# Binding a Pseudomonas DUF2845 protein with a helical minibinder

Target, a DUF2845 domain-containing protein from an unclassified Pseudomonas: MKNVRTRIAIVLGLMASTGLAHADTLRCGSQLISEGDRMFEVQQKCGQPVSQDIIGYKETVNHFRQVDQVQVQEWIYGPNNGMYQYLRFEGGKLVEINSKRGK

Starting binder, 85 residues: HMLEKILSILRKISHLIFRYIIRRLERLADFYEREMGRYEDSDSEEAEKYKDYLFERYKATNKAISALPELHKKVQIAFLILIYA

Predicted structure:
């Protein structure tokens, strides 16, 4: 049975599945970086960070059930208009962007 | 056919609306950022509260900008379900 109520219910179910994760983004001037971008891409778009450190290593399990380690780096940009941007990279890919006020 | 024409029109309108909303929100985020910069050297209690307010608005605006493309995809799927399914 294909009536309007059934179609509307399916659409409402699709919209109710919102609130799932979406990729965070950050603008650097006219350029945009997003989660998943590689370090090289971020550097080309946003330039040199004021601080860049290796802050640790993260263990992960590959599809062969082997433990792999990936490098965790933190890049800090700012101050720009009283704000700092903290970028977390895992295995060379941007996974988190945190904006913080400083002064 | 008429259904295909209706879908095409809905997709075009949806694309224009989402593009417009995203561009307006980007301008709003830019305003909050510039306003925080204008008061960056002001140290009064009132200035700090204003900058905190601007910062919370800036973050909320950026979250909306980041979420809109995903919502747009769901709207496109909803058009297909309502018209063809």
């Amino acid at each position: 049975m294909k009536n309007v109520r059934t179609r509307i219910a399916i659409v409402l179910g699709l919209m109710a599945s919102t609130g799932l994760a979406h990729a965070d983004t950050l603008r650097c001037g006219s350029q945009l970086i997003s989660e998943g971008d590689r370090m090289f891409e971020v550097q080309q778009k946003c330039g040199q960070p004021v601080s860049q450190d290796i802050i640790g290593y993260k263990e992960t399990v590959n599809h062969f059930r082997q433990v792999d380690q990936v490098q965790v780096q933190e890049w800090i940009y700012g101050p720009n208009n009283g704000m700092y941007q903290y970028l977390r990279f895992e295995g060379g890919k941007l996974v988190e962007i945190n904006s913080k006020r400083g002064k | 056919h008429m259904l295909e024409k209706i879908l095409s029109i809905l997709r075009k309108i949806s694309h224009l609306i989402f593009r417009y909303i995203i561009r307006r929100l980007e301008r709003l985020a830019d305003f909050y950022e510039r306003e925080m910069g204008r008061y960056e050297d002001s140290d009064s209690e009132e200035a700090e509260k204003y900058k905190d307010y601007l910062f919370e608005r800036y973050k909320a605006t950026n979250k909306a900008i980041s979420a809109l493309p995903e919502l747009h995809k769901k709207v496109q799927i909803a058009f297909l379900i309502l018209i063809y399914a």

The site combined a largely nonpolar target helix, from Arg7 to Met15, the loop after it, and a region of strands and turns bearing Thr25, Arg27, Asn81, Met83 and Arg101. The binder's first helix faced Arg27 and Asn81, while its second ran from Arg101 to the target helix.

All structures and binding effects described here were computed, and none was measured. Each mutant was made from, and compared with, the best design so far, called the incumbent.

## Phe55Tyr

Binder Phe55, in the second helix, lay against target Met83, Ser99, Lys100 and Arg101. Computationally, the Phe55Tyr mutant bound far less favorably than the incumbent. No reliable pose emerged. Since tyrosine adds only a hydroxyl, the ring may have occupied a spot with no room or partner for a polar group.

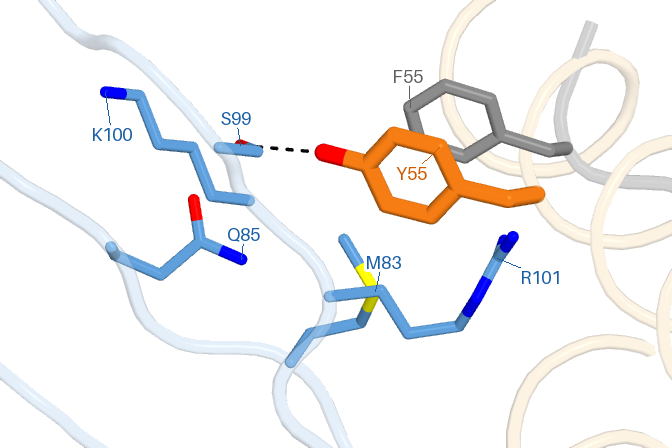
Phe55Tyr near target Met83, Ser99, Lys100 and Arg101, with the old side chain gray, the new one orange and target residues blue. Here and below, any dashes link polar atoms that lie close in one sampled model; only those that persist from model to model count as bonds in the text.

## Glu33Asp

Binder Glu33, in the first helix, hydrogen-bonded to target Asn81 and packed against it and Met83. With Glu33Asp, predicted binding deteriorated. Aspartate still hydrogen-bonded to Asn81 but lost the packing, suggesting that glutamate's extra methylene mattered.

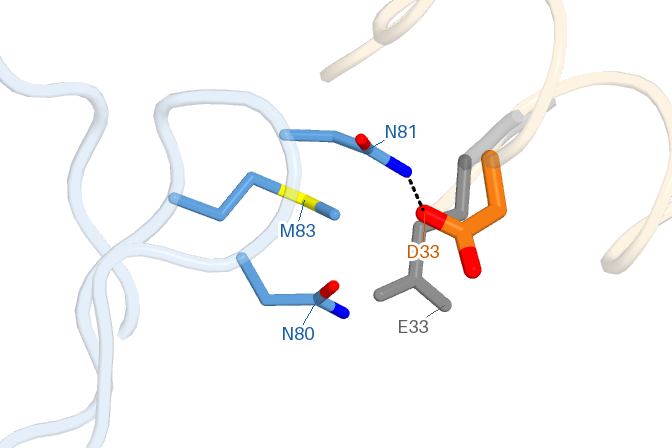
Glu33Asp beside target Asn80, Asn81 and Met83.

## Glu26Arg/Glu48Met/Lys74Glu

Binder Glu26 packed and made a backbone hydrogen bond with target Arg27, Glu48 formed a salt bridge with Arg101, and Lys74 rested on Leu14, Met15 and Thr18. The three mutations left the modelled hold on the target much looser, and the binder could not be placed with confidence. Removing acids beside both arginines plausibly hurt, but no mutation could be blamed individually.

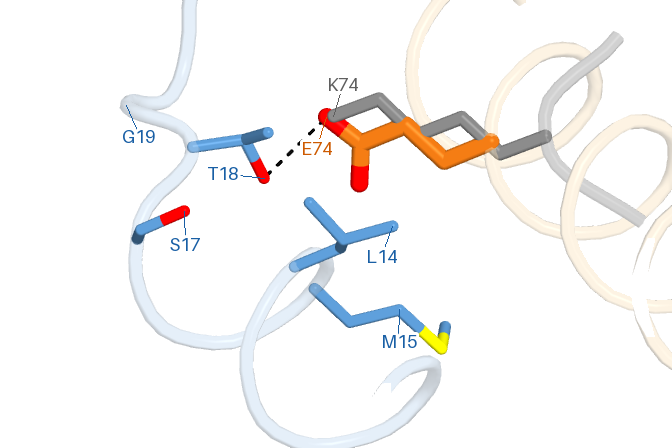
Lys74Glu near target Leu14, Met15, Ser17 and Thr18.

## Glu26Ser

Binder Glu26, with its backbone hydrogen bond and packing at target Arg27, was next changed alone. With serine introduced, predicted affinity held steady. Ser26 still touched Arg27 without the hydrogen bond, while binder Leu71 and Val75 gained contacts with target Thr18 and Met15. Glutamate was apparently dispensable here, and the incumbent stood.

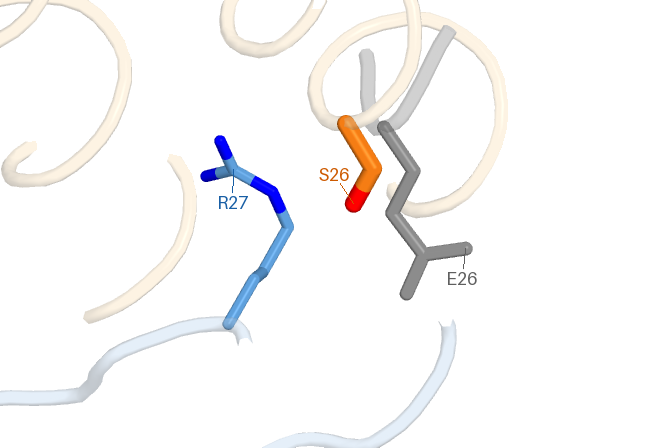
Glu26Ser beside target Arg27.

## Asp41Tyr/Ile81Val/Leu82Ile

Binder Asp41, in a loop, had no lasting target contact. Near the end of the second helix, Ile81 touched target Val11, and Leu82 touched Arg7, Ile8 and Val11. The predicted result was essentially no change from the incumbent, which was retained. Tyr41 found no partner, and both branched replacements still met Val11, although packing on Ile8 and Leu14 lapsed. This patch seemed to tolerate some variation in aliphatic shape.

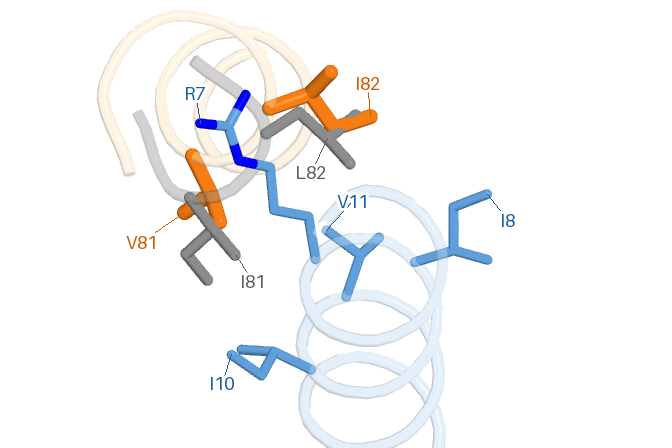
Ile81Val and Leu82Ile against target Arg7, Ile8, Ile10 and Val11.

## Glu40Ile

Binder Glu40, in the loop between the helices, packed on target Asn81 and Gly82 and hydrogen-bonded to the Gly82 backbone. The Glu40Ile mutant was computed to bind more favorably and became the incumbent. Isoleucine kept only the packing on Asn81, so the contacts did not explain the gain. Perhaps holding a carboxylate against this turn had cost more in desolvation than its hydrogen bond repaid.

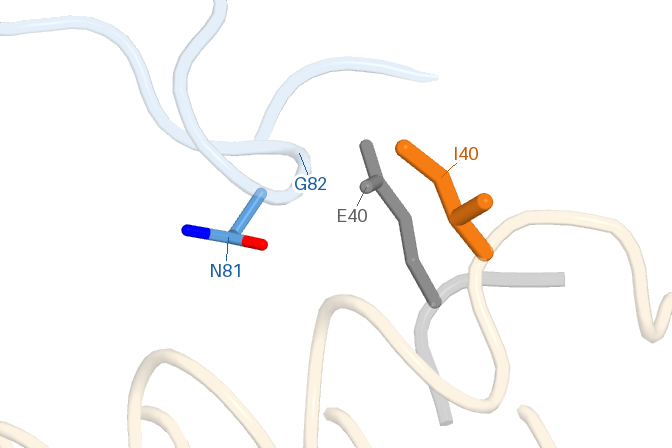
Glu40Ile beside target Asn81 and Gly82.

## Gly37Ala

Binder Gly37, in the first helix, only grazed target Asn81. Predicted binding deteriorated with Gly37Ala. The new methyl group packed on Asn81, and although alanine usually stabilizes helices, it may have crowded a close approach that glycine allowed.

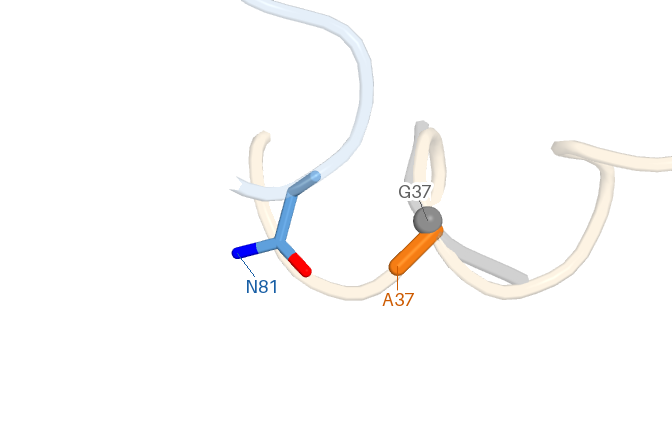
Gly37Ala beside target Asn81.

## Met36Gln

Binder Met36, in the first helix, packed on target Met83. Met36Gln left the predicted hold looser than the incumbent's. Glutamine merely brushed Asn81, Met83 and Arg101. Though similar in length to methionine, it ends in a polar amide, probably a poor substitute against a nonpolar side chain.

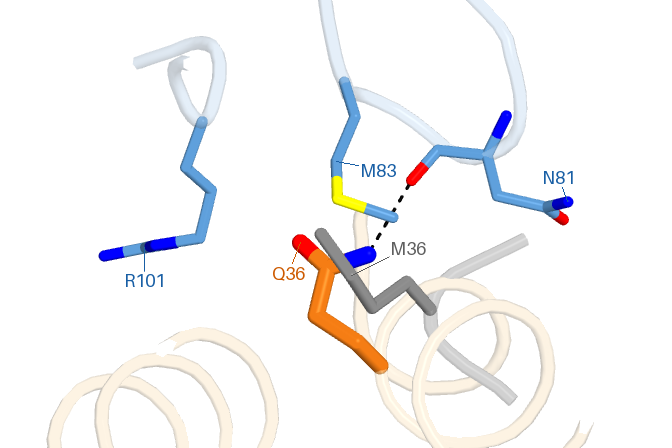
Met36Gln near target Asn81, Met83 and Arg101.

## Met36Tyr

The same binder methionine, resting on target Met83, was then replaced by tyrosine. Modelled affinity held steady, and methionine was kept. Tyr36 packed on Gly82, Met83 and Arg101 and hydrogen-bonded to Arg101, while binder Glu33 lost its contact with Met83. Taken with the glutamine mutant, this suggested that the position needed nonpolar surface on Met83, which either a ring or a thioether could supply.

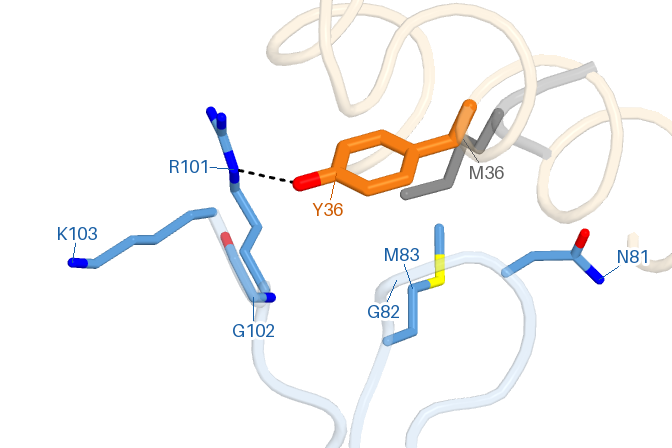
Met36Tyr near target Gly82, Met83 and Arg101.

## Glu70Gln

Binder Glu70, in the second helix, leaned on target His22. For Glu70Gln, the prediction showed no appreciable change from the incumbent. Glutamine made only glancing contact with Ala21 and His22, so neither the charge nor the original packing appeared to contribute much.

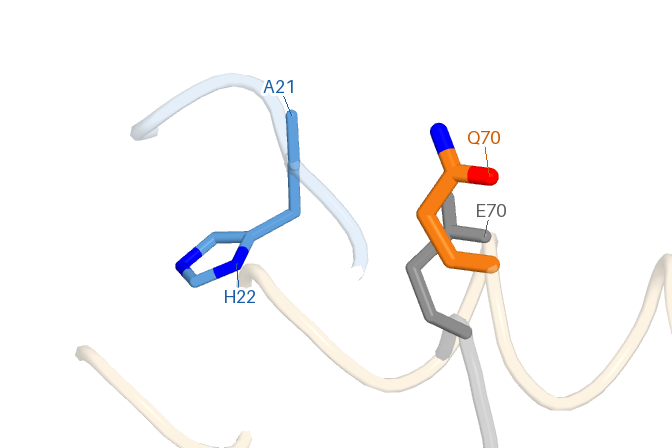
Glu70Gln beside target Ala21 and His22.

## Glu26Asp/Gly37Ala/Pro69Ala

Binder Glu26 lay against target Arg27, Gly37 skimmed Asn81, and Pro69, in the second helix, had no persistent contact. Computationally, the triple mutant bound less favorably than the incumbent. Asp26 formed a salt bridge with Arg27, Ala37 again pressed on Asn81, and Ala69 stayed clear of the target. Gly37Ala had been unfavorable alone and was the likeliest cause, leaving the other two mutations unresolved.

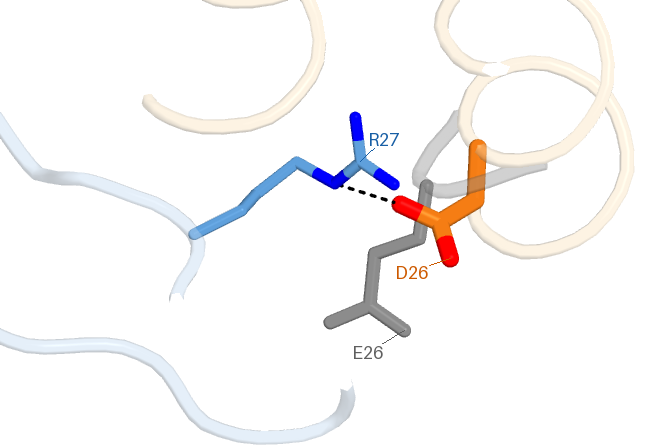
Glu26Asp beside target Arg27.

## Lys51Ile/Tyr58Lys/Ile81Tyr

Along the binder's second helix, Lys51 sat near the like charge of target Arg101, Tyr58 packed on Met83, and Ile81 fitted against Arg7, Ile10 and Val11. Predicted binding deteriorated sharply, and no dependable pose was found. Any relief of repulsion at position 51 may have been outweighed by losing the ring over Met83 or by adding bulk against the target helix. These effects could not be separated.

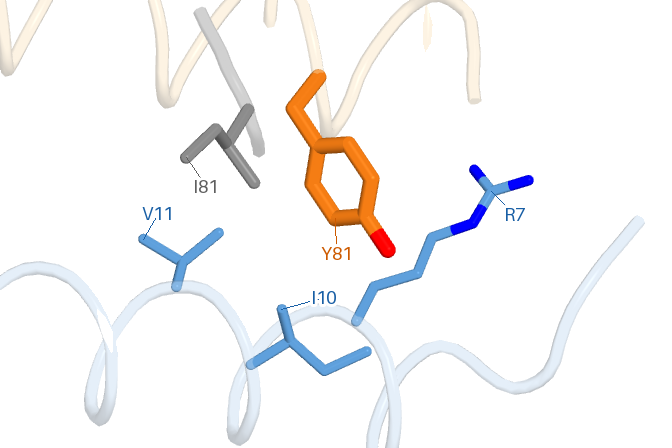
Ile81Tyr near target Arg7, Ile10 and Val11.

## Glu70Met

Binder Glu70, still resting on target His22, was changed to methionine. This left the computed hold about as it was, and the incumbent stayed. Met70 scarcely reached Ala21. Like glutamine, this long side chain seemed to find nothing to settle into along the loop.

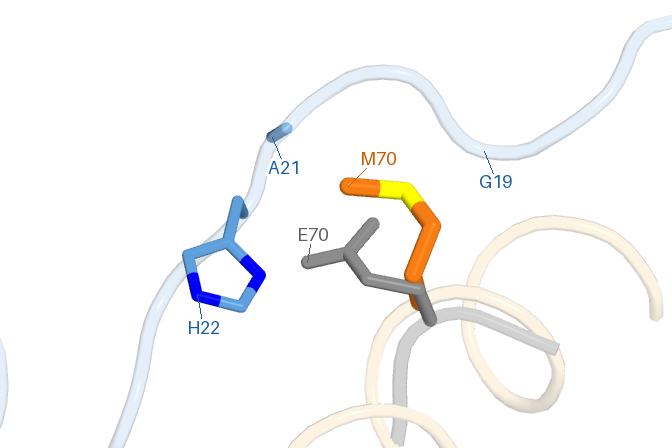
Glu70Met near target Gly19, Ala21 and His22.

## Asn62Lys

Binder Asn62, midway along the second helix, had no steady partner on the target. With lysine introduced, predicted affinity rose, and the mutant became the incumbent. Lys62 hydrogen-bonded to the backbone of target Thr25, presumably because its longer side chain could reach the strand. Binder Ser66 moved from Thr25 to a backbone hydrogen bond with Ala23, and Glu26 gained a salt bridge with Arg27, so the benefit may have been spread along the interface.

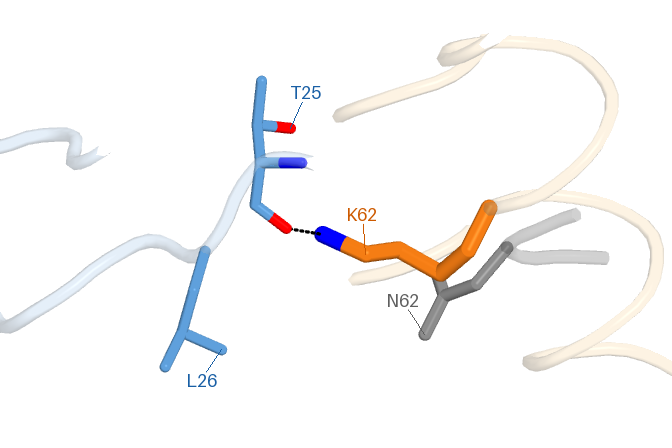
Asn62Lys beside target Thr25 and Leu26.

## Asp30Lys

Binder Asp30, in the first helix, formed a salt bridge with target Arg27. Asp30Lys was a predicted regression from the incumbent. Lysine found no stable partner and the pose shifted, parting binder Glu26 from Arg27 and Glu33 from Asn81. Reversing the charge beside the arginine probably displaced this helix.

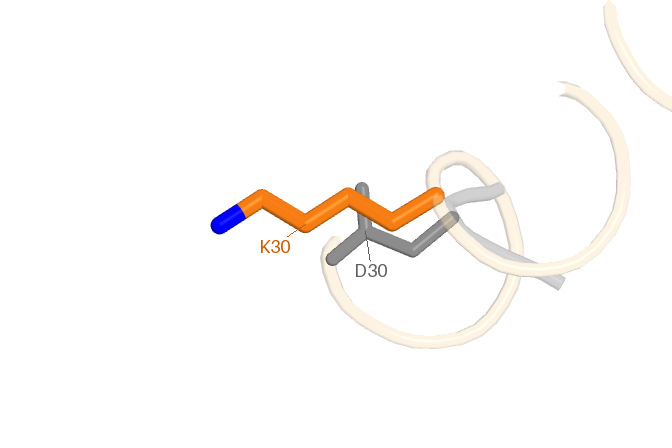
Asp30Lys, with the old binder laid onto the new pose and no target residue close enough to be drawn.

## Glu26Ile/Asp30Gln/Ser66Val

Binder Glu26 and Asp30 both formed salt bridges with target Arg27, while Ser66 packed and made a backbone hydrogen bond with Ala23. In the model, this mutant bound less favorably than the incumbent. Ile26 touched Leu32, Gln30 merely packed on Arg27, and Val66 lay against Ala23, Asp24 and Thr25 without the hydrogen bond. Binder Glu33 again lost Asn81. Exchanging polar interactions for packing seemed a poor trade, though no single mutation was isolated.

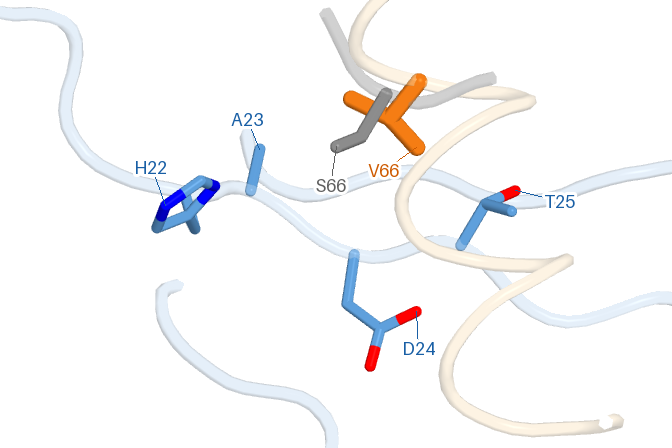
Ser66Val beside target His22, Ala23, Asp24 and Thr25.

## Glu26Asp/Pro69Ala/Glu70Ala

Binder Glu26 paired with target Arg27, Pro69 lightly touched Ala23, and Glu70 now rested on Ala21. Predicted binding improved, and all three mutations passed into the incumbent. Asp26 kept the salt bridge, Ala69 remained marginal, and Ala70 nestled against Leu20, Ala21 and His22. Binder Ser66 gained hydrogen bonds to Ala23 and Asp24, while Lys74 left Leu14 and Met15.

A small residue at 70 may have let the loop approach as glutamine and methionine had not, and removing proline may have regularized the helix. The credit belonged to the set as a whole.

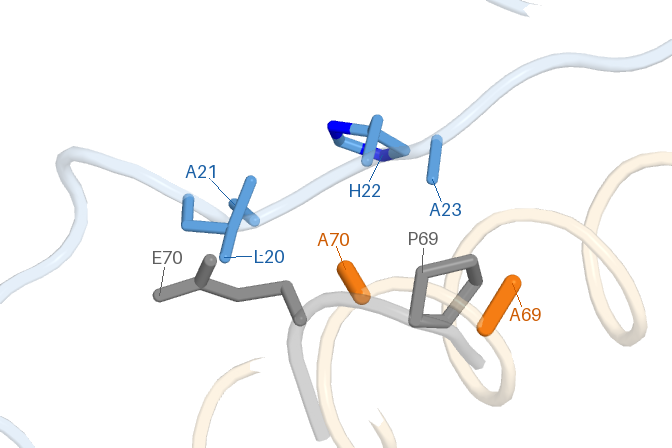
Pro69Ala and Glu70Ala near target Leu20, Ala21, His22 and Ala23, with the old binder laid onto the new pose.

## Leu82Met

Binder Leu82 packed on target Arg7, Ile8 and Val11 and made a backbone hydrogen bond with Arg7. Leu82Met left the predicted hold essentially as it was, so leucine stayed. Methionine reproduced these contacts, consistent with the earlier tolerance of aliphatic replacements here.

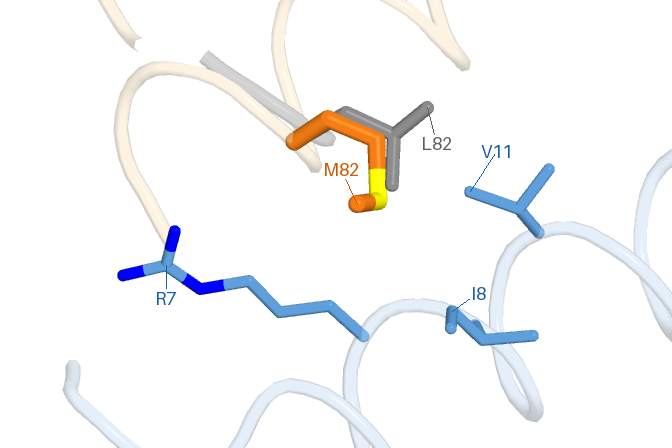
Leu82Met against target Arg7, Ile8 and Val11.

## The resulting design

The best design overall carried Glu26Asp/Glu40Ile/Asn62Lys/Pro69Ala/Glu70Ala. It was predicted to bind far better than the starting binder, through a confidently modelled interface.

Its sequence: HMLEKILSILRKISHLIFRYIIRRLDRLADFYEREMGRYIDSDSEEAEKYKDYLFERYKATKKAISALAALHKKVQIAFLILIYA

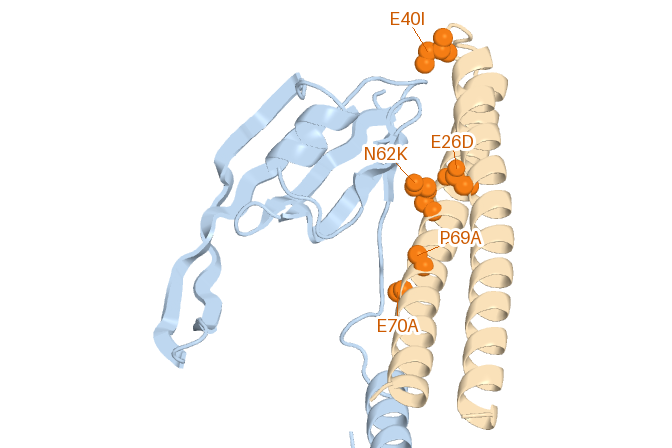
The whole final complex, with the target pale blue, the binder pale orange and side chains that differ from the start as orange spheres.

## What the target wants from a binder

The predictions favored nonpolar cover for target Met83: phenylalanine at binder position 55 and methionine or tyrosine at 36, with Tyr58 alongside. Glu33 suited the reach to target Asn81, with glycine at 37 and isoleucine at 40. Acids at binder positions 26, 48 and 52 faced the target's arginines, although serine had served at 26, and 48 and 52 were never tested alone. Aspartate was preferred to lysine at 30, even though its salt bridge was absent from the final model.

Along the second helix, the predictions favored lysine at 62 for the backbone of target Thr25. Ser66 and the alanines at 69 and 70 suited the adjoining loop, on evidence from combined mutations. Aliphatic residues at binder positions 77, 78, 81 and 82 covered the target helix, with some latitude at the last two.

The changes to avoid, by these predictions, were a hydroxyl on the ring at 55, an amide at 36, a shorter acid at 33, even a methyl group at 37, and positive charge facing target Arg27.